Side chain substitutions in a minibinder against a NadR/Ttd14 AAA domain

The target is the NadR/Ttd14 AAA domain-containing protein from the Terrabacteria group.

Target sequence: MSLRRFVLTGAPGSGKTLLLQALAEQGWSVVPHAATDVIAAEQARGVDEPWERNDLVDSVVSLQRQREVTPPAAGADVQVFDRSPLCTLALTRYLRRPVSPLLAAEVDRVLHEHVYEPQVLLVRPLGFVQATAARRVRYEDSLVFERVHVAVYREHGFTLVDVPPAELSNRVAVVKQVISKA

Starting binder sequence: MSEELKEILKNFDENNRKDVVKLLSYFAQNKSKLSPEEIKYLTSKLLDVPPMPGISPEEYAAILYLVLAD

The predicted pose of the binder on its target:
Amino acid sequence: MSLRRFVLTGAPGSGKTLLLQALAEQGWSVVPHAATDVIAAEQARGVDEPWERNDLVDSVVSLQRQREVTPPAAGADVQVFDRSPLCTLALTRYLRRPVSPLLAAEVDRVLHEHVYEPQVLLVRPLGFVQATAARRVRYEDSLVFERVHVAVYREHGFTLVDVPPAELSNRVAVVKQVISKA
Amino acid sequence: MSEELKEILKNFDENNRKDVVKLLSYFAQNKSKLSPEEIKYLTSKLLDVPPMPGISPEEYAAILYLVLAD
Repeated sequence: MSLRRFVLTGAPGSGKTLLLQALAEQGWSVVPHAATDVIAAEQARGVDEPWERNDLVDSVVSLQRQREVTPPAAGADVQVFDRSPLCTLALTRYLRRPVSPLLAAEVDRVLHEHVYEPQVLLVRPLGFVQATAARRVRYEDSLVFERVHVAVYREHGFTLVDVPPAELSNRVAVVKQVISKA
Repeated sequence: MSEELKEILKNFDENNRKDVVKLLSYFAQNKSKLSPEEIKYLTSKLLDVPPMPGISPEEYAAILYLVLAD
């Protein structure tokens, strides 16, 4: 019996949080986004803006690795990861920042050890640009970020499978179908 | 809605970095406890924040990526 780990990713505003909540409620093993938890822990310790710290990326990579090597709940044969080290690489590229040695090593490790299944679920933006100029600019920024994600995953041999804009239940069905066919 | 969230939103100024940081912090710390309606509302509000001094559009997009996981 072989554990299969699928990455689910998407730009801000894609509705990924609600999709992951729905999967978890149906009993799927969902591994939460390491970055959010690192930020929450740092803020609980009195660091108001952890994203300003030079060591944030390495903290995220470390927690992500810990979660990758931790066995899932007994009997689970599939895990859905909310993002991966390749998402962290995409972030670094988007910000035009150097790739830390720790990040580079973790990306290499997950590739060589085949930690993740080659199909990556890309949760597409919900596609609404309404009301304000700020929201329209924000949507355009999210599409640029999405394109960087796509490039990073493709360059490393992954296949991106779209989870298109749709009602939540339909999105859940697409995820389940992709996982069952893989 | 929690009393903490009500207080954050009461005089929320989307042009005030401290107010935006408080809302981001609330989301990061409470994500697992937020209702679907709260997630939609707070995500929308954070996506509508206009450009702020000292934070580039790319940096803010990165912050949203890190915090919202959405």

Every structure and outcome here is computed, and none has been measured in the lab.

1. With the starting binder as the reference, the first design combines P50→V and Y65→L. Binder P50, in a loop, only grazes target A134 and R138, while Y65, on helix 4, sits among target H33, R83, C87, L91, F145 and H149. The pair is predicted to bind far worse. V50 stays peripheral, and L65 reaches only target A11, P12 and F145. Leucine probably underfills a pocket suited to an aromatic ring, though losing the proline's rigidity may contribute.

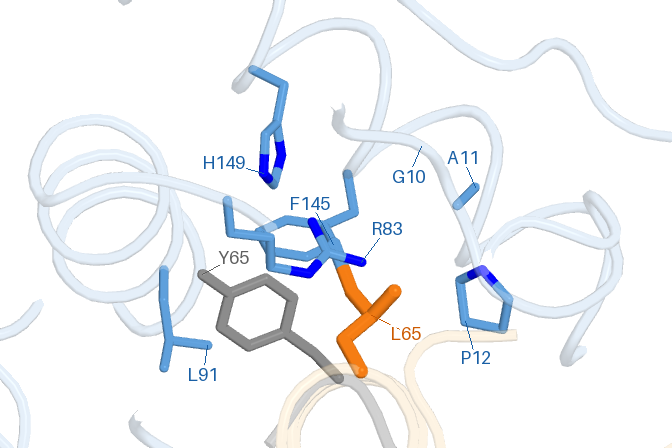
Y65→L, with the old side chain gray, the new one orange, and target residues including R83, L91, F145 and H149 blue. In every panel, a dashed line is a polar contact in that particular model; the text goes by what most predictions agree on, which may be fewer bonds.

2. K31→M changes a helix 2 lysine resting against target T36, and L46→Y changes a helix 3 leucine with no consistent target contact. The result is a large predicted loss. The binder cannot be placed reliably, so contacts offer no explanation, and both substitutions are dropped.

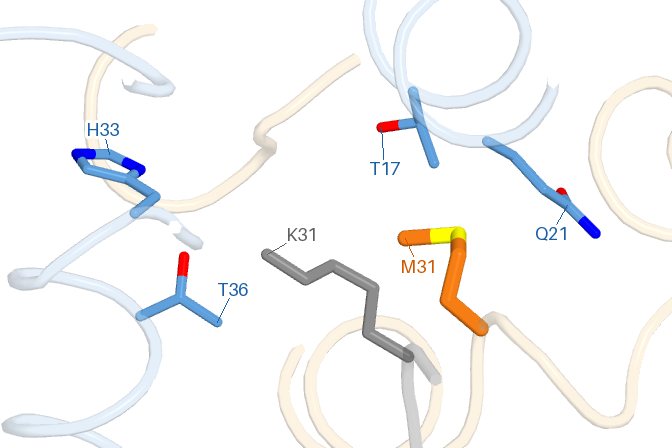
K31→M beside target T17, Q21, H33 and T36.

3. D48→N removes the charge from a helix 3 residue that forms a salt bridge with target R135. Predicted affinity is about the same. N48 just brushes target T132, and a backbone hydrogen bond to target R138 passes from binder L47 to P50. The salt bridge seems dispensable here, perhaps because water competes for it. The reference keeps D48.

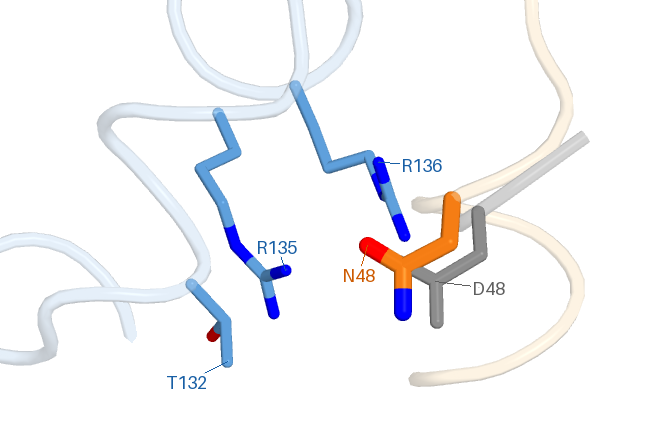
D48→N near target T132, R135 and R136.

4. A61→L and A69→V enlarge two binder alanines. A61, on helix 4, touches target Y94, and A69, in the tail, touches target H33 and makes a backbone hydrogen bond to target K16. This design is predicted to bind better and becomes the reference. L61 spans target P12, Y94, D141 and F145. V69 makes little contact itself, but binder D70 gains backbone hydrogen bonds with target S14 and G15. Extra hydrophobic burial, a better seated tail, or both could account for the gain.

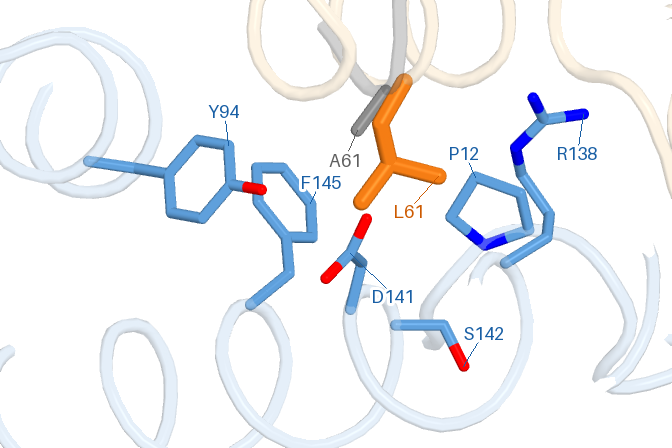
A61→L among target P12, Y94, D141 and F145.

5. V49→D alters a loop residue whose backbone bonds to target R138, and A62→F alters a helix 4 residue lying against target L95. Predicted affinity is far lower, and the reference stands. No dependable bound structure emerges. The ring may be too bulky or the new charge poorly accommodated, but both ideas are guesses.

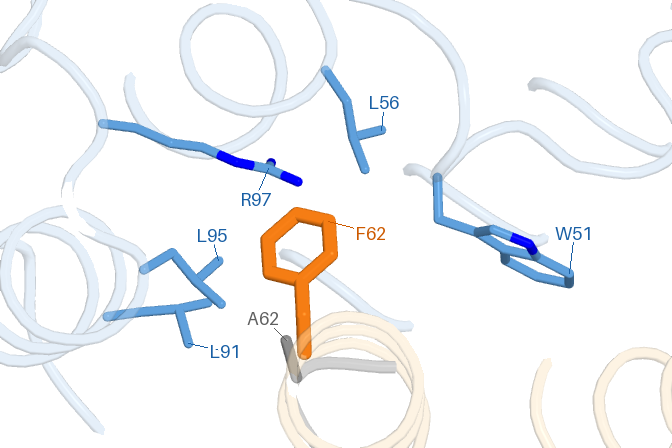
A62→F with target W51, L56, L91 and L95.

6. L24→D comes with E58→W. Binder L24, on helix 2, leans on target W51, and E58, on helix 4, leans on target Y94. The design is far inferior by the score and is set aside. Its placement is too uncertain for contacts to be read. A carboxylate at a hydrophobic contact is a plausible liability, but the tryptophan could also be responsible.

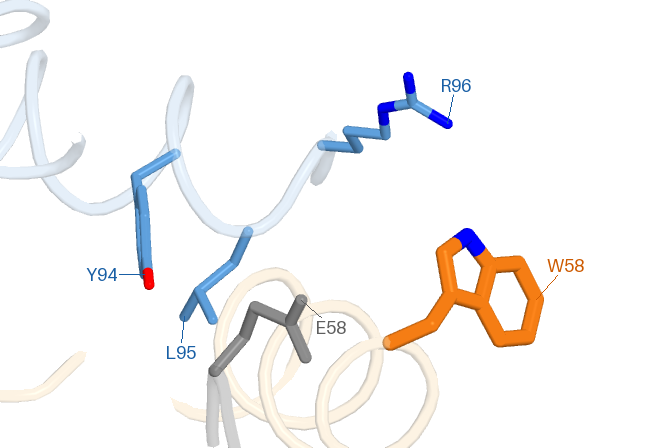
E58→W, laid onto the earlier design's pose, near target Y94, L95 and R96.

7. Y65→M is paired with D70→Q. In the reference, Y65 fills its pocket and hydrogen bonds to target R83 and H149, while the terminal D70 bonds along the target backbone from G13 to L18. A predicted loss follows. M65 still meets target P12, R83, L91 and F145 but lacks the tyrosine's hydrogen bonds, and Q70's bonding shrinks to target T17. That glycine-rich target stretch resembles a phosphate-binding loop, which would be expected to favor an anion, so either substitution could be costly.

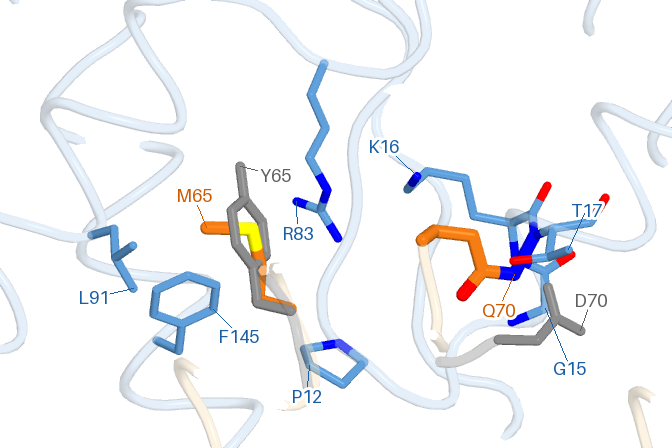
D70→Q and Y65→M, with the old binder laid onto the new pose, near target K16, T17, R83 and F145.

8. S25→A removes a helix 2 hydroxyl that hydrogen bonds to target Q43. Predicted binding is essentially unchanged. Alanine still rests against that glutamine, which suggests the hydrogen bond adds little over simple contact. S25 stays in the reference.

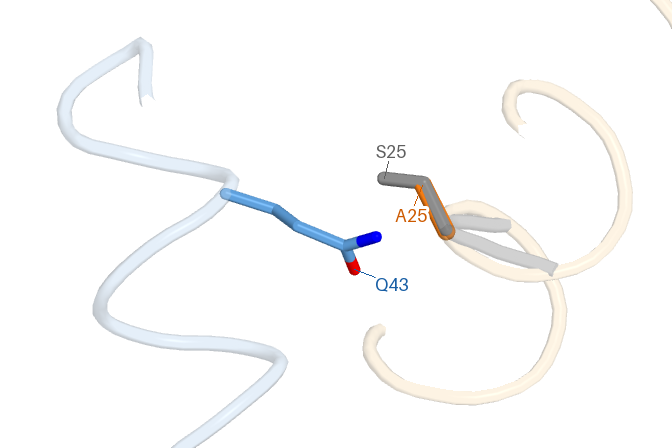
S25→A opposite target Q43.

9. A62→L and L68→K come together. Binder A62 touches target L95, while L68, in the tail, contacts target H33, T36 and D82 and bonds through its backbone to target T17. The design is predicted to bind much worse. L62 adds contact with target L91, and K68 forms a salt bridge with target D82 but lies close to the positive target K16. Binder Y65 also loses its hold on target H149. Charge repulsion, crowding near the tyrosine pocket, or both may outweigh the new contacts.

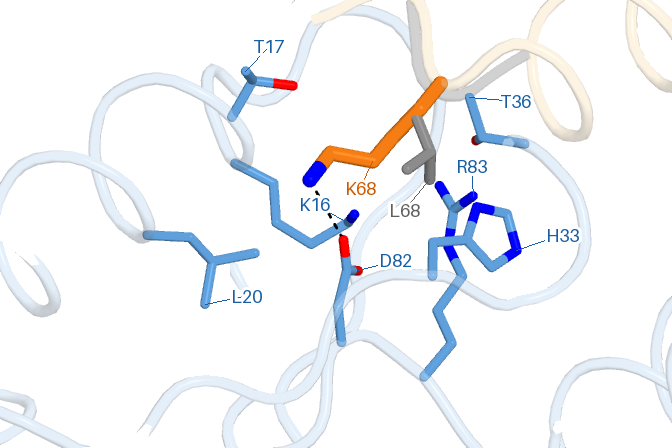
L68→K among target K16, T17, H33 and D82.

10. L68→E, on its own, replaces the same leucine lying against target H33, T36 and D82. Predicted affinity is higher, and this becomes the reference. E68 keeps the contact with target H33 and forms a salt bridge with target K16, although it sits near the negative target D82. Pairing with the lysine apparently outweighs that repulsion, which fits the poor showing of the design carrying K68.

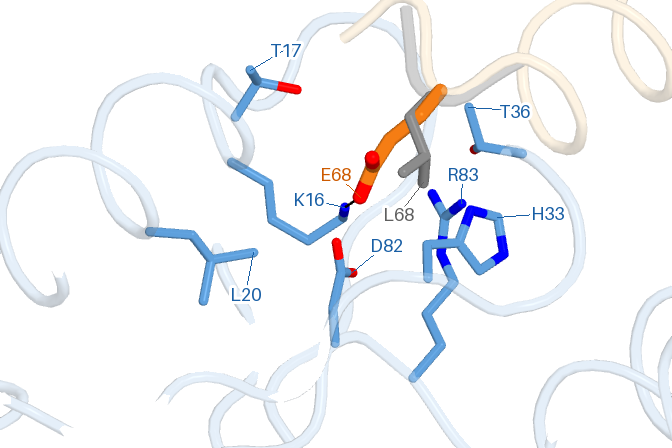
L68→E among target K16, T17, H33 and D82.

11. L47→Q is combined with E68→G. Binder L47, on helix 3, contacts target P12, R135 and R138, and E68 holds the salt bridge to target K16. The outcome is a predicted gain, and both substitutions are carried forward. Q47 keeps both arginine contacts, G68 makes a backbone hydrogen bond to target T17, and binder K31 now pairs with target D82. The E68 salt bridge is evidently not essential. Glycine may let the tail settle while removing an acid from beside target D82, but its effect cannot be separated from that of Q47.

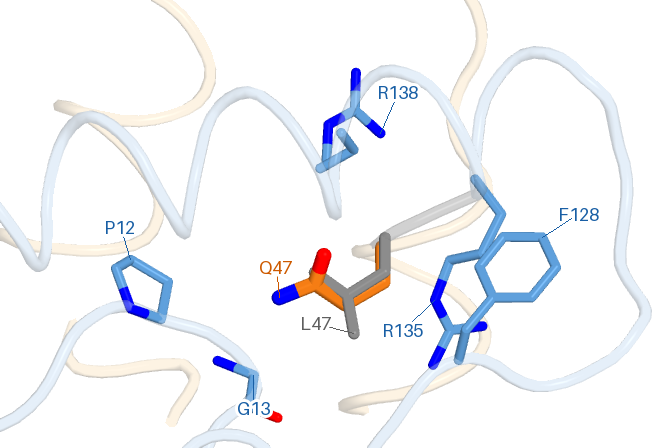
L47→Q near target P12, G13, R135 and R138.

12. Y65→W and L66→M change neighbors on helix 4. Y65 occupies the pocket around target R83, C87, L91, F145 and H149, and L66 contacts target A35, L56 and L91. By the score, the design is level with the reference, which is retained. W65 fills the same pocket and hydrogen bonds to target H149, while M66 reaches target I39 and W51 and keeps the backbone bond with target T36. Another aromatic and aliphatic pair seems able to do the same job.

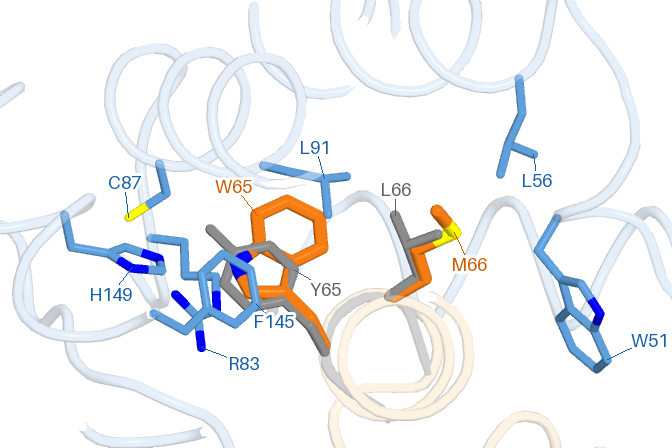
Y65→W and L66→M with target W51, L56, R83, L91, F145 and H149.

13. S35→M changes a loop serine that skims target Q21, and Q47→M changes the glutamine lying along target R135 and R138. Predicted affinity hardly moves, and neither is kept. M35 finds no lasting partner, M47 adds contact with target P12 and G13, and binder K31 loses its salt bridge. Leucine, glutamine and methionine at 47 can all make the backbone bond to target R138, which may explain the tolerance.

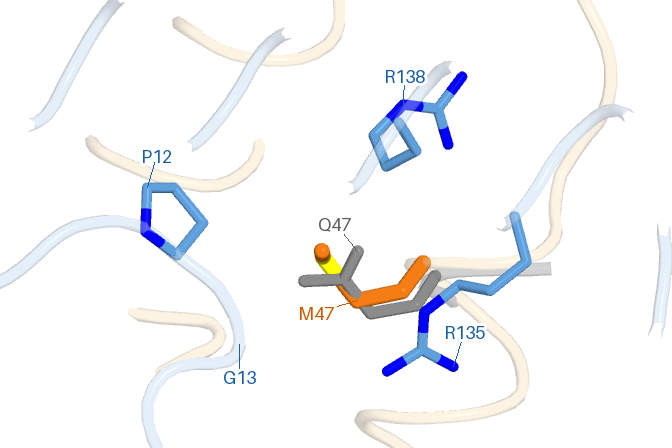
Q47→M near target P12, G13, R135 and R138.

14. A28→K accompanies D70→G. Binder A28, on helix 2, touches target A40, and D70 now forms salt bridges with target K16 and R83 in addition to its backbone bonds. There is a large predicted loss. G70 still bonds to the target's glycine-rich loop, but both salt bridges are gone. K28 contacts target T36 and A40, while binder L24 and Q29 lose their contacts. The missing acidic side chain is a likely cause, in line with design 7, though disturbed packing along helix 2 may share the blame.

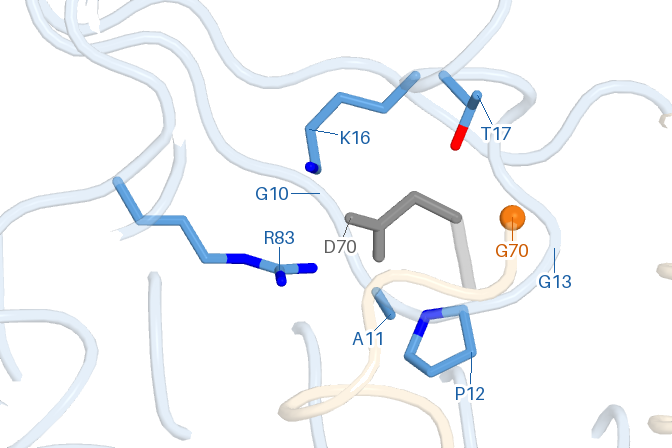
D70→G beside target P12, G13, K16, T17 and R83.

15. S25→T adds a methyl group to the serine that hydrogen bonds to target Q43. The design is predicted to bind about equally well and is not adopted. T25 keeps the bond and adds some packing on the same glutamine. Taken with the alanine result, this suggests that the position is indifferent among these small side chains.

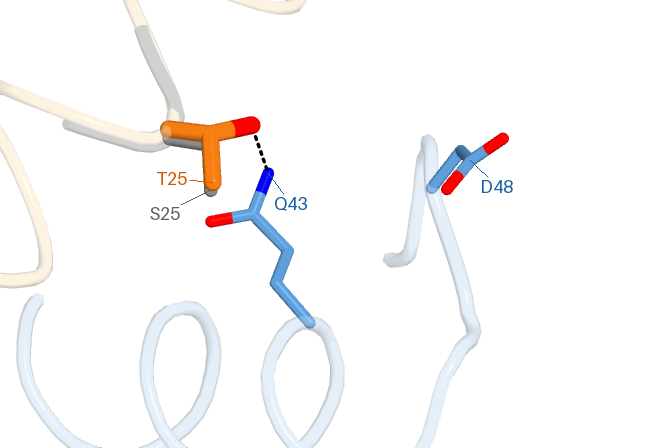
S25→T near target Q43 and D48.

16. Y60→F takes the hydroxyl off a helix 4 tyrosine lying against target R138. There is no clear predicted gain or loss, so Y60 remains. F60 keeps the arginine contact, implying that the hydroxyl matters little. The salt bridge from binder K31 to target D82 again disappears without evident cost.

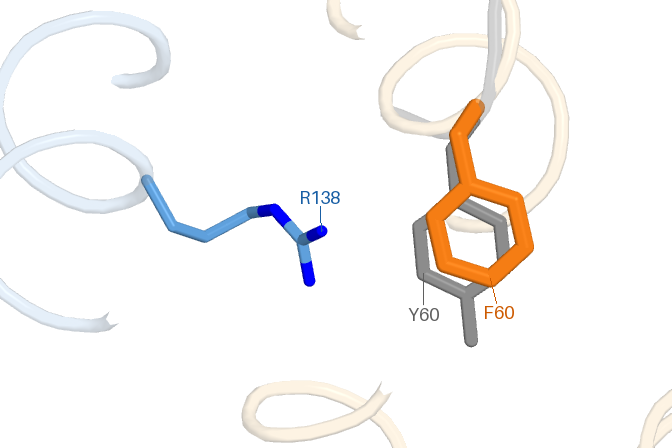
Y60→F against target R138.

17. Y60→D replaces that same ring beside target R138 with a short acid. Predicted affinity is about level, and the reference is unchanged. D60 forms a salt bridge with the arginine, and binder L46 gains a backbone bond to it, while a few contacts elsewhere lapse. Charge pairing may roughly make up for the lost ring packing, or the position may simply contribute little.

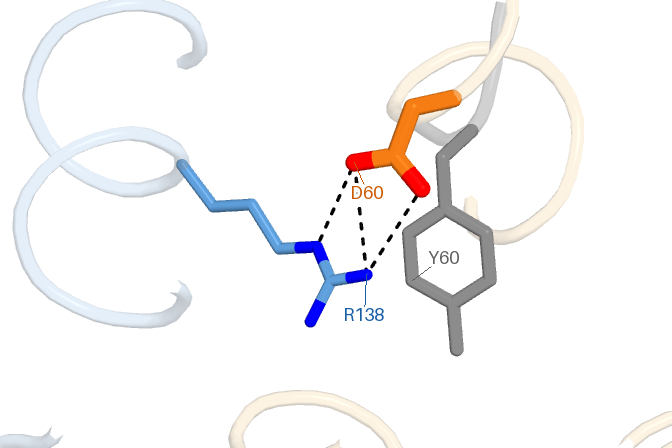
Y60→D against target R138.

The best of the series is design 11, which carries L47→Q, A61→L, L68→G and A69→V relative to the start. It is predicted to bind far better than the starting binder, and its interface is modelled with confidence.

Final binder sequence: MSEELKEILKNFDENNRKDVVKLLSYFAQNKSKLSPEEIKYLTSKLQDVPPMPGISPEEYLAILYLVGVD

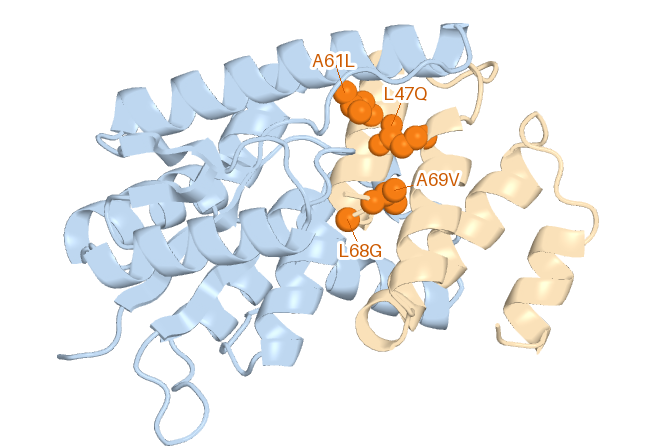
The whole final complex, with the target pale blue, the binder pale orange, and side chains that differ from the start as orange spheres.

The predictions favor a binder anchored by helix 4 and its tail. Binder position 65 suits a large aromatic that can hydrogen bond, tyrosine or tryptophan, in the pocket around target R83, L91, F145 and H149. Hydrophobic neighbors support it: leucine at 61, which arrives together with V69, and leucine or methionine at 66. In the tail, aspartate is favored at 70, facing the target's glycine-rich loop, K16 and R83. At binder 68, glutamate ranks above leucine, and glycine together with Q47 ranks higher still. Binder positions 25, 47, 48 and 60 accept the alternatives tried.

The predictions disfavor designs with an aliphatic residue at 65, a neutral one at 70, bulk at 62, lysine at 68, or aspartate in place of L24 or V49, as well as K31→M with L46→Y. Each of these warnings comes from paired substitutions, so none pins the predicted loss on a single residue.